# Mutating an antibody Fv against biotin carboxyl carrier protein

The target is the biotin carboxyl carrier protein of acetyl-CoA carboxylase: MAEIQSPLPGVFYRRPSPDKDPFVRDGDPVETGQVIGLIEVMKQFSEVQADTAGTLRAFEVEDGDMVNPGDVIAVVTES

The starting Fv is: VH: QITLKESGPTLVKPTQTLTLTCTVSGFSLSKIRVHWIRQPPGKALEWLGVILRKGSTKYNAAFMSRLTITKDNSKNQVVLTMNNMDPVDTATYYCARLALVIDEEDYWGQGTLVTVSS VL: DIQMTQSPSSLSASVGDRVTITCKASQDIYNFLAWYQQKPGKAPKLLIYDASNRATGVPDRFSGSGYGTDFTFTISSLQPEDIATYFCQQDHDGKATFGQGTKLEIK

Folding the sequences together gives this model.
């Protein structure tokens, strides 16, 4: 098991915009470097990427949640 | 090592609001998600909702109009509020930390029976 | 919401019998399926997680299999202490939906 942590403080989003599908869903396969979410810091968006390959087991945060550096965003079951 | 315990009234009148508190010990509430699950006597387990680490919630669609789950990390407490109770809501109510991955274990409270009766 | 249909609703078997219980999900839940044992007056106890993995301390006679929508739970040789109600539970969508349960009795 690996935890994907927030690199920045900000507001987390699972999708590129409100009218789009999430980057990944719980249960989807993920690859290292794959974008799984965004963090908004002062109106600017930074990508959150998977740092390992496997299955995205669950997100620990949802759209609009405030995160701090080191907060767990998602749990990945490594392949 | 993680323990959860439900507390609150055991008797509620129809139309009243139920408030139950789940007290978590042995682990920081800020690092777990907590589920509420109920079981009417002799019937199936019924998932009510979950509160995630950062306070976001998910609810069973059948209950979401009258169900609220909140928490206070400083008190290590999760609160279930259910409005407009009816006799069919009579059940044992559990709070639980359910295992998500291979290294985790389930922890269930002992449950509290709530009877809804006039 | 995802629906879990469990069968049979009740089952009677003899000590030493092989017991099989099934669950069907209303949509693909991958392997995000758990099996629970509940004895009267007690909270449910996790037996199997992620469809096929035994929880710590669970005897070898308990096993699970399946992927997608169809899941099977097996007790290879029924013991007297296995009298309980058994539930499947999915958590693919973060909502811990349970099946309606199977009440297991000894003949």
């Amino acid at each position: 098991m690996a935890e994907i942590q927030s690199p920045l403080p900000g507001v987390f989003y699972r999708r590129p915009s409100p009218d789009k599908d999430p980057f990944v869903r719980d249960g989807d396969p993920v690859e290292t470097g794959q974008v799984i979410g965004l963090i908004e810091v002062m109106k600017q968006f930074s990508e959150v990427q998977a740092d390992t390959a496997g299955t995205l087991r669950a997100f620990e945060v949802e759209d609009g949640d405030m995160v701090n550096p080191g907060d767990v965003i998602a749990v990945v079951t490594e392949s | 090592q993680i323990t959860l315990k439900e507390s609150g009234p055991t008797l509620v009148k129809p139309t009243q609001t139920l408030t139950l508190t789940c007290t978590v010990s042995g682990f920081s509430l800020s690092k777990i998600r907590v589920h509420w699950i109920r079981q009417p006597p002799g019937k199936a387990l019924e998932w009510l909702g979950v509160i995630l680490r950062k306070g976001s919630t998910k609810y069973n669609a059948a209950f979401m109009s009258r169900l609220t789950i909140t928490k206070d990390n400083s008190k290590n407490q999760v609160v279930l509020t259910m409005n407009n109770m009816d006799p069919v809501d009579t059940a044992t109510y559990y709070c639980a930390r359910l295992a998500l991955v291979i290294d985790e274990e389930d922890y269930w409270g002992q449950g509290t029976l709530v009877t809804v009766s006039s | 919401d995802i629906q879990m249909t469990q069968s049979p609703s009740s089952l009677s078997a003899s000590v030493g019998d092989r017991v099989t219980i099934t669950c069907k999900a209303s949509q693909d839940i991958y392997n995000f399926l758990a099996w629970y044992q509940q004895k009267p007056g007690k909270a449910p106890k996790l037996l199997i997680y992620d469809a096929s993995n035994r929880a710590t301390g669970v005897p070898d006679r308990f096993s699970g299999s399946g992927y997608g929508t169809d899941f099977t739970f097996t007790i290879s040789s029924l013991q007297p202490e296995d009298i309980a109600t058994y539930f499947c539970q999915q958590d693919h969508d973060g909502k811990a939906t349970f099946g309606q349960g199977t009440k297991l009795e000894i003949k």

The site spans target strand residues L56 to F59 and the loops around D26, E62 and D71. It is largely acidic, with basic R14 and R57 mixed in. At the start, the heavy CDRs engage mainly target E60, E62, D65 and D71, while the light CDRs meet D26, G27 and R57.

Numbering is sequential along each chain. Antibody residues are labelled heavy or light, and all others belong to the target. Every structure and outcome here is computed from a model of the interface, not measured.

## Design 1: heavy L52I and V101A

Mutating L to I at heavy position 52 and V to A at heavy position 101 is predicted to diminish binding sharply relative to the start.

Heavy L52 only grazes target E60 and E62, whereas isoleucine rests against E60 and V61. Heavy A101 still touches M1. Elsewhere, heavy L100 loses A58 and light Y30 loses G27, so closer local packing may come at the expense of the wider fit.

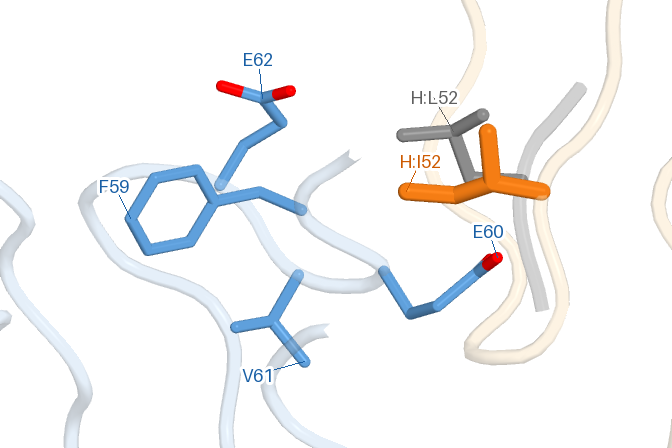
Heavy L52I near target E60, V61 and E62, with the old side chain gray, the new one orange and target residues blue. The close-ups each come from a single predicted structure, whose polar contacts are dashed; the text goes by what most predictions agree on, which may be fewer bonds.

## Design 2: heavy R33H, light D91W and H92N

This design combines R to H at heavy position 33, D to W at light position 91 and H to N at light position 92. Predicted binding diminishes greatly.

In the running best, heavy R33 pairs with target E60 and hydrogen-bonds to the F59 backbone, light D91 pairs with R57, and light H92 bonds to the D26 backbone. The mutant cannot be placed reliably, so its contacts are unknown.

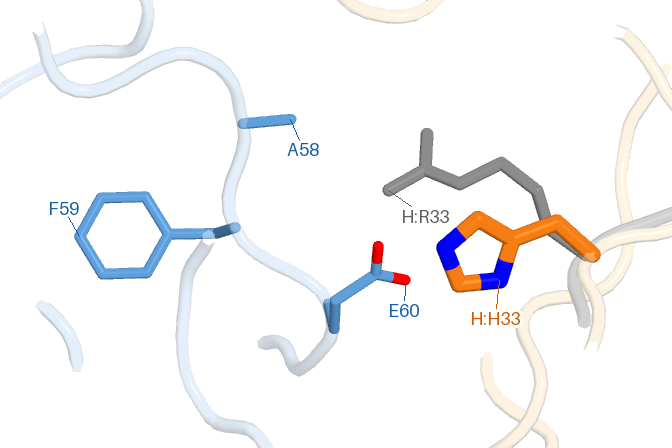
Heavy R33H, overlaid on the earlier pose, beside target A58, F59 and E60.

## Design 3: heavy K54P, light Y30L and D50Y

Together, K to P at heavy position 54, Y to L at light position 30 and D to Y at light position 50 are predicted to diminish binding severely.

The mutations remove the charges that pair heavy K54 with target D71 and light D50 with R57, plus the ring lying against G27. Proline might also distort CDR-H2, but no dependable pose emerges to check this.

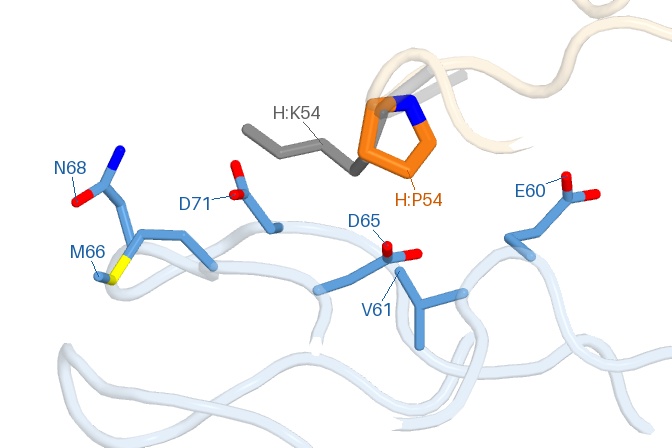
Heavy K54P, superimposed on the earlier pose, near target V61, D65 and D71.

## Design 4: heavy R33S, light Y30H and F32M

Predicted binding diminishes steeply with R to S at heavy position 33, Y to H at light position 30 and F to M at light position 32.

The original light-chain rings cover target G27, with light F32 also meeting R57, and serine cannot reproduce the salt bridge from heavy R33 to E60. Either loss could matter, though the mutant's placement is uncertain.

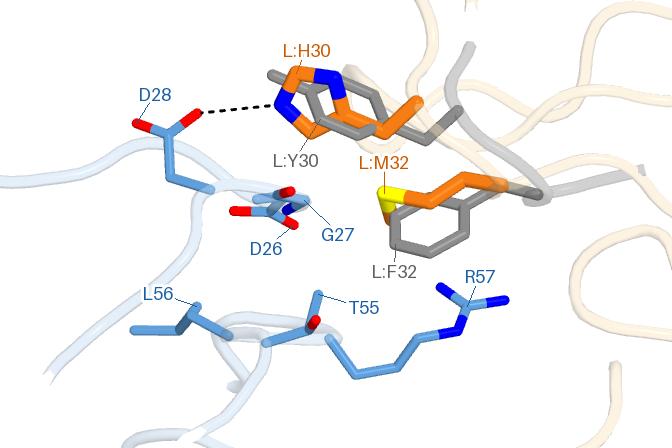
Light F32M and Y30H around target D26, G27, D28 and R57.

## Design 5: heavy K58R, light H92S

Changing K to R at heavy position 58 and H to S at light position 92 is predicted to diminish binding.

Heavy R58 keeps the salt bridge to target E62 and adds D26, while still sitting near the like charge of R14. Light S92 gives up the hydrogen bond to the D26 backbone, and light Y30 slips off G27. Those losses may outweigh the new ion pair.

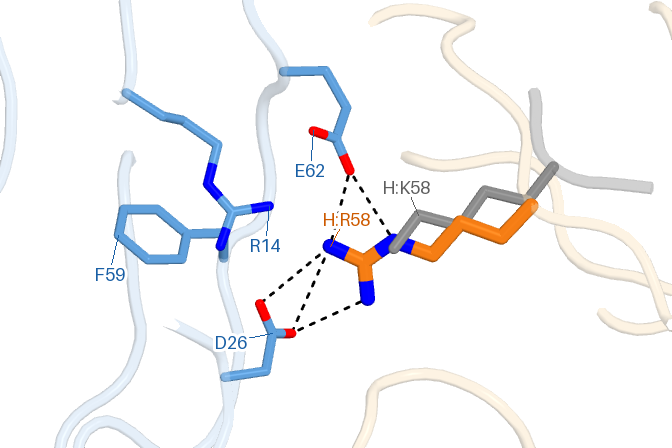
Heavy K58R among target R14, D26 and E62.

## Design 6: heavy K54N and K58N

With K to N at heavy positions 54 and 58, binding is predicted to diminish drastically.

These CDR-H2 lysines pair with target D71 and E62, respectively. The neutral version has no trustworthy docking geometry, plausibly because this acidic surface needs positive charge opposite it.

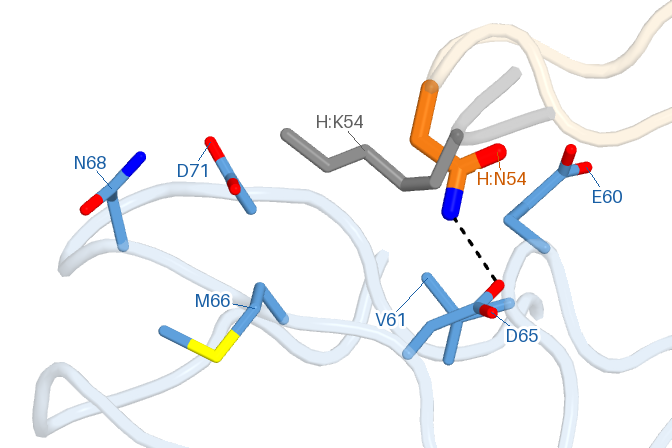
Heavy K54N facing target V61, D65 and D71.

## Design 7: heavy K54L, light D91S and H92Y

Here the mutations are K to L at heavy position 54, D to S at light position 91 and H to Y at light position 92. They are predicted to diminish binding.

Heavy L54 touches target V61 and D71 without lysine's salt bridge, and light S91 reduces the R57 ion pair to a hydrogen bond. Light Y92 keeps the D26 backbone bond and adds packing, apparently too little to compensate.

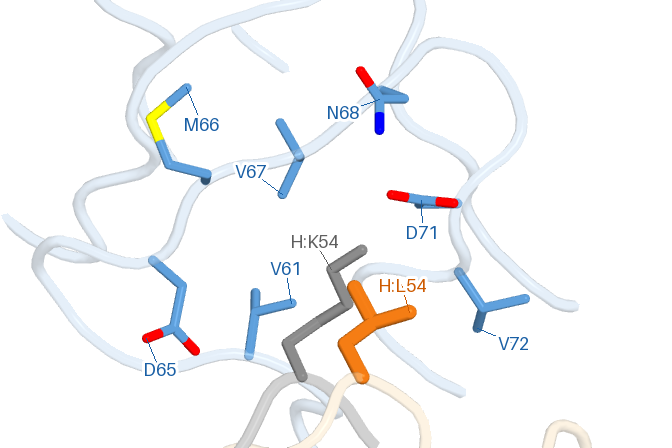
Heavy K54L next to target V61, D71 and V72.

## Design 8: light Y30H, D91S and H92Y

In the light chain, Y to H at position 30, D to S at position 91 and H to Y at position 92 diminish predicted binding.

Light H30 trades packing against target G27 for a backbone hydrogen bond. Light S91 again offers R57 only a neutral partner, and light Y92 now leans on G27 without bonding to D26. Weaker polar contacts are a possible cause.

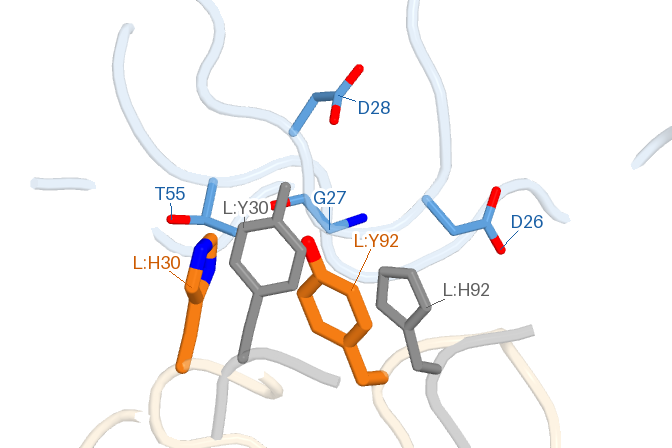
Light H92Y and Y30H by target D26, G27 and D28.

## Design 9: light Y30R, H92Y and D93E

In the light chain, Y to R at position 30, H to Y at position 92 and D to E at position 93 are predicted to boost binding.

Where tyrosine lay against target G27, light R30 forms a salt bridge with D28. Light Y92 retains the D26 backbone bond and packs there too. Light E93 also reaches D26, whereas the shorter aspartate had no stable contact. Light F32 gains D26 as heavy V101 loses M1. Fuller coverage of this loop probably helps, and all three mutations enter the running best.

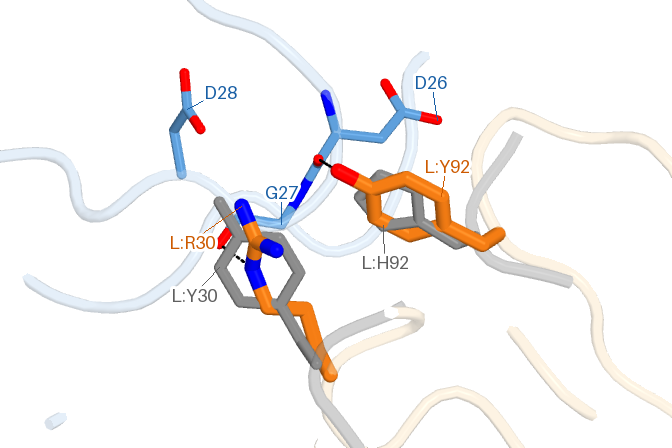
Light Y30R and H92Y by target D26, G27 and D28.

## Design 10: heavy L100F and I102Q, light F32L

Predicted binding is essentially unchanged by L to F at heavy position 100, I to Q at heavy position 102 and F to L at light position 32.

Heavy position 100 only brushes target R57 either way, and heavy Q102 exchanges a faint E3 contact for packing against M1. Light L32 covers D26, G27 and R57 as phenylalanine does, suggesting that a ring is not essential. None is carried forward.

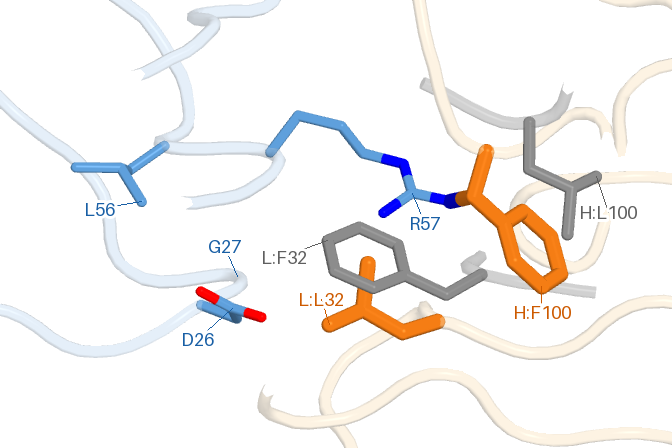
Light F32L and heavy L100F near target D26, G27 and R57.

## Design 11: heavy S56R and E104D

Mutating S to R at heavy position 56 and E to D at heavy position 104 is predicted to boost binding.

Heavy R56 stays against target E62 and turns serine's hydrogen bond with D65 into a salt bridge. Heavy L52 also gains E60. Heavy position 104 has no lasting target contact in either form, so arginine is the likelier contributor, although it is not tested alone. Both mutations join the running best.

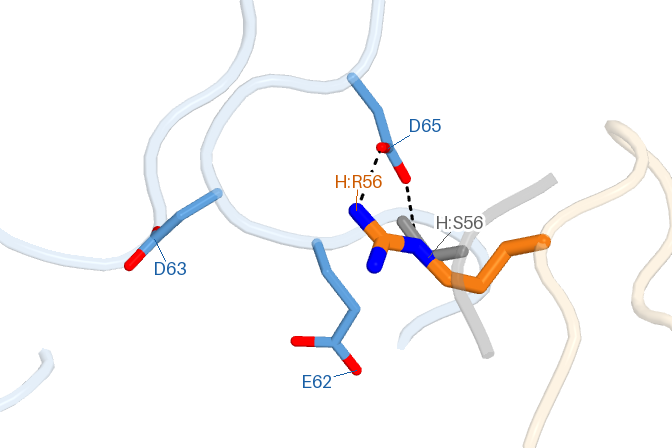
Heavy S56R beside target E62, D63 and D65.

## Design 12: heavy R56S and D103E, light E93D

Binding is predicted to diminish after R to S at heavy position 56, D to E at heavy position 103 and E to D at light position 93.

Heavy S56 returns to a hydrogen bond with target D65, light D93 lets go of D26, and heavy position 103 remains uninvolved. Light F32 and light Y92 also lose D26 contacts, which fits a need for reach at both acidic patches.

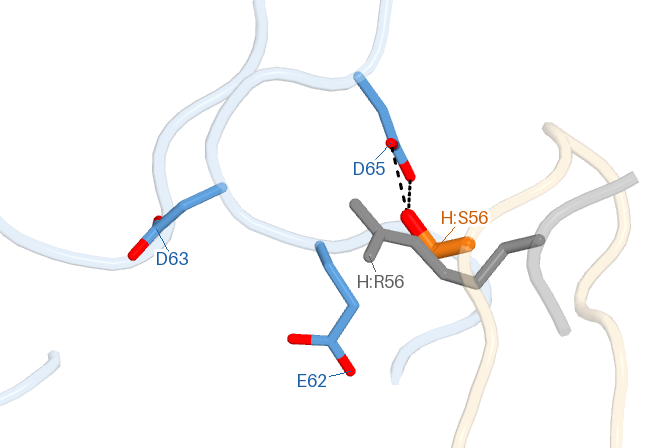
Heavy R56S opposite target E62, D63 and D65.

## Design 13: heavy R53Y and K58R

Pairing R to Y at heavy position 53 with K to R at heavy position 58 greatly diminishes predicted binding.

Heavy R53 forms salt bridges with target E3 and E60 and touches V72, while tyrosine retains only packing against E60. Heavy R58 preserves lysine's E62 contacts, so suspicion falls mainly on the lost charge, though heavy R58 also appears in the weaker design 5.

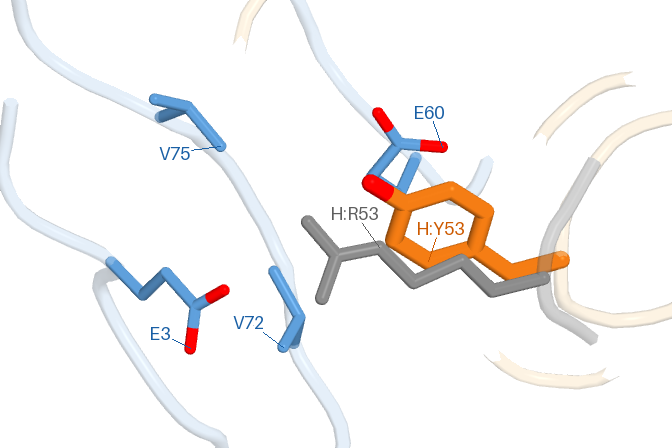
Heavy R53Y among target E3, E60 and V72.

## Design 14: heavy R56S, light R30H and E93D

This design takes R to S at heavy position 56, R to H at light position 30 and E to D at light position 93. It is predicted to diminish binding sharply.

As in design 12, the salt bridge to target D65 and the hold of light E93 on D26 disappear. Light H30 bonds to the G27 backbone but forfeits the D28 ion pair, which may explain the larger drop.

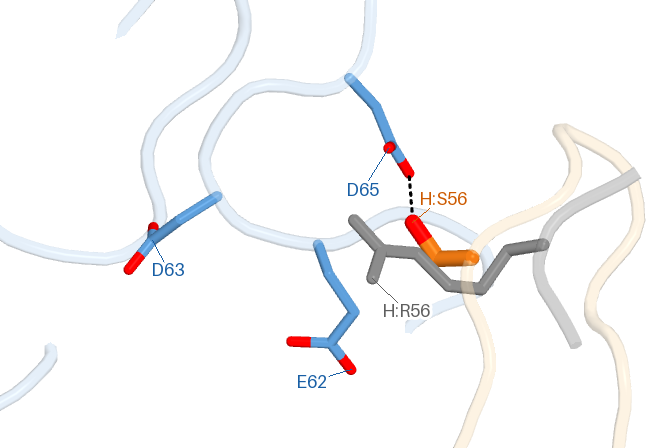
Heavy R56S with target E62, D63 and D65.

## Design 15: heavy R33W, R56T and V101E

In the heavy chain, R to W at position 33, R to T at position 56 and V to E at position 101 are predicted to diminish binding severely.

Heavy W33 and heavy T56 replace salt bridges to target E60 and D65 with hydrogen bonds, and the F59 backbone bond goes. Heavy E101 leaves hydrophobic V75 and scarcely reaches M1. Each mutation makes the antibody more negative, probably a poor match for this site.

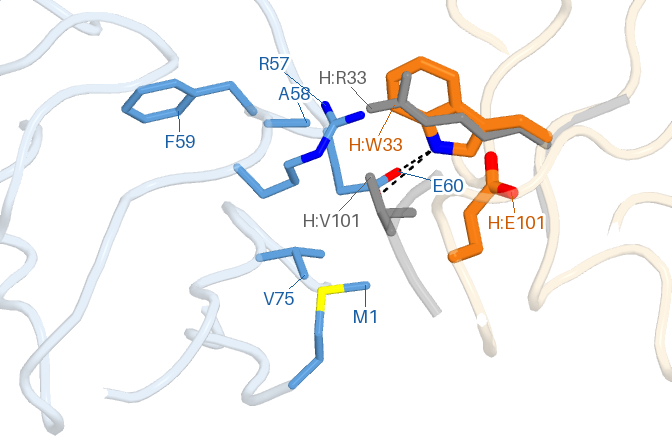
Heavy R33W and V101E near target M1, F59, E60 and V75.

## Design 16: light F32W and E93R

Predicted binding diminishes steeply with F to W at light position 32 and E to R at light position 93.

Light W32 keeps target G27 and R57 but loses D26, as does light Y92. Light R93 still touches D26 and gains a salt bridge to D28, yet sits near positive R25. Crowding and repulsion could both contribute, so extra positive charge is no guarantee.

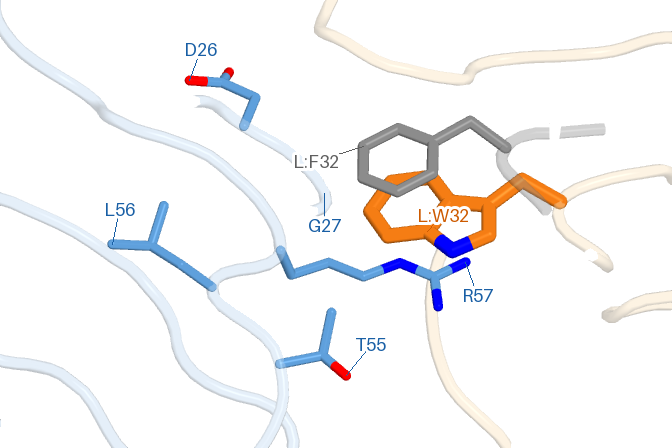
Light F32W against target D26, G27 and R57.

## Design 17: heavy R56Y, light Y92M

Changing R to Y at heavy position 56 and Y to M at light position 92 is predicted to diminish binding.

Heavy Y56 lies against target E62 and D65 without a salt bridge, and light M92 touches D26 without the backbone hydrogen bond. Packing seems an incomplete substitute here, even though light E93 gains an ion pair with R14.

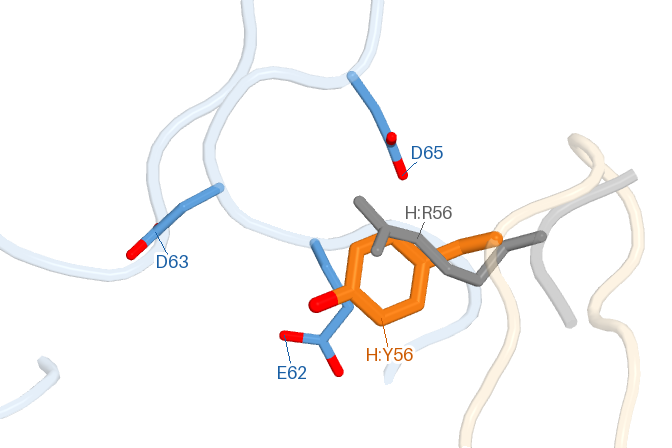
Heavy R56Y alongside target E62, D63 and D65.

## Design 18: heavy K54Y, light D91K

Together, K to Y at heavy position 54 and D to K at light position 91 are predicted to boost binding.

Heavy Y54 gives up target V61 and the D71 salt bridge, but spreads across E60, D71 and V72 and hydrogen-bonds to the V72 backbone. Light K91 loses the R57 ion pair and only skims D26, while light E93 gains a salt bridge to R14 and packing against R25. The ring's fit, the more positive charge or both may be responsible. Both mutations are kept.

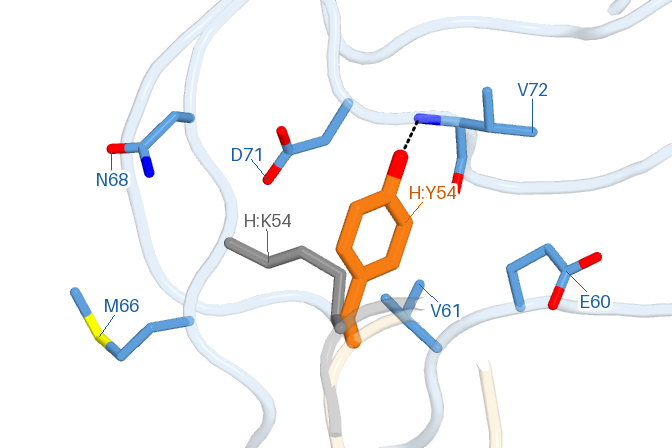
Heavy K54Y among target E60, V61, D71 and V72.

## The resulting Fv

Design 18 is the best overall, with a confidently modelled interface and a large predicted boost in binding over the start. It carries heavy K54Y, S56R and E104D with light Y30R, D91K, H92Y and D93E.

Its sequence is: VH: QITLKESGPTLVKPTQTLTLTCTVSGFSLSKIRVHWIRQPPGKALEWLGVILRYGRTKYNAAFMSRLTITKDNSKNQVVLTMNNMDPVDTATYYCARLALVIDDEDYWGQGTLVTVSS VL: DIQMTQSPSSLSASVGDRVTITCKASQDIRNFLAWYQQKPGKAPKLLIYDASNRATGVPDRFSGSGYGTDFTFTISSLQPEDIATYFCQQKYEGKATFGQGTKLEIK

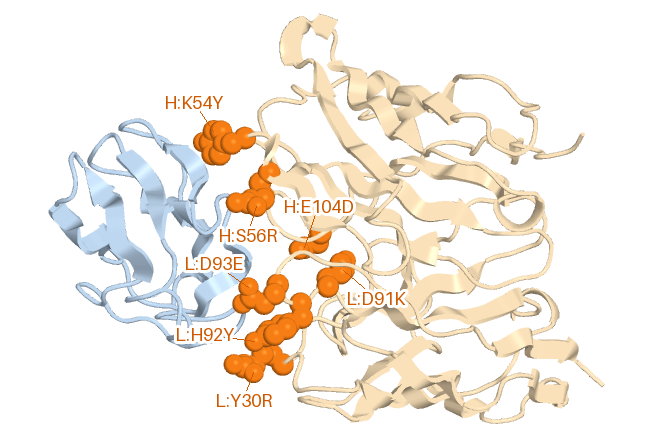
The final complex, with the target pale blue, the antibody pale orange and side chains that differ from the start as orange spheres.

## What this target wants

The predictions favor long, basic side chains opposite the target's acids: heavy R33 at E60, heavy R53 at E3, heavy R56 at D65, heavy K58 at E62 and light R30 at D28. Acidic residues fit opposite its bases, with light D50 at R57 and light E93 at R14.

They also favor close packing, with tyrosine at heavy position 54 over D71 and V72, hydrophobic heavy V101 on V75, and light F32, light Y92 and light E93 around D26.

The models argue against neutralizing heavy R33, heavy R53 or heavy R56, shortening light E93, or loosening the packing around D26. Still, the salt bridges from heavy K54 and light D91 can be traded away in a suitable combination. Because every design changes several residues, these preferences for individual positions remain inferences.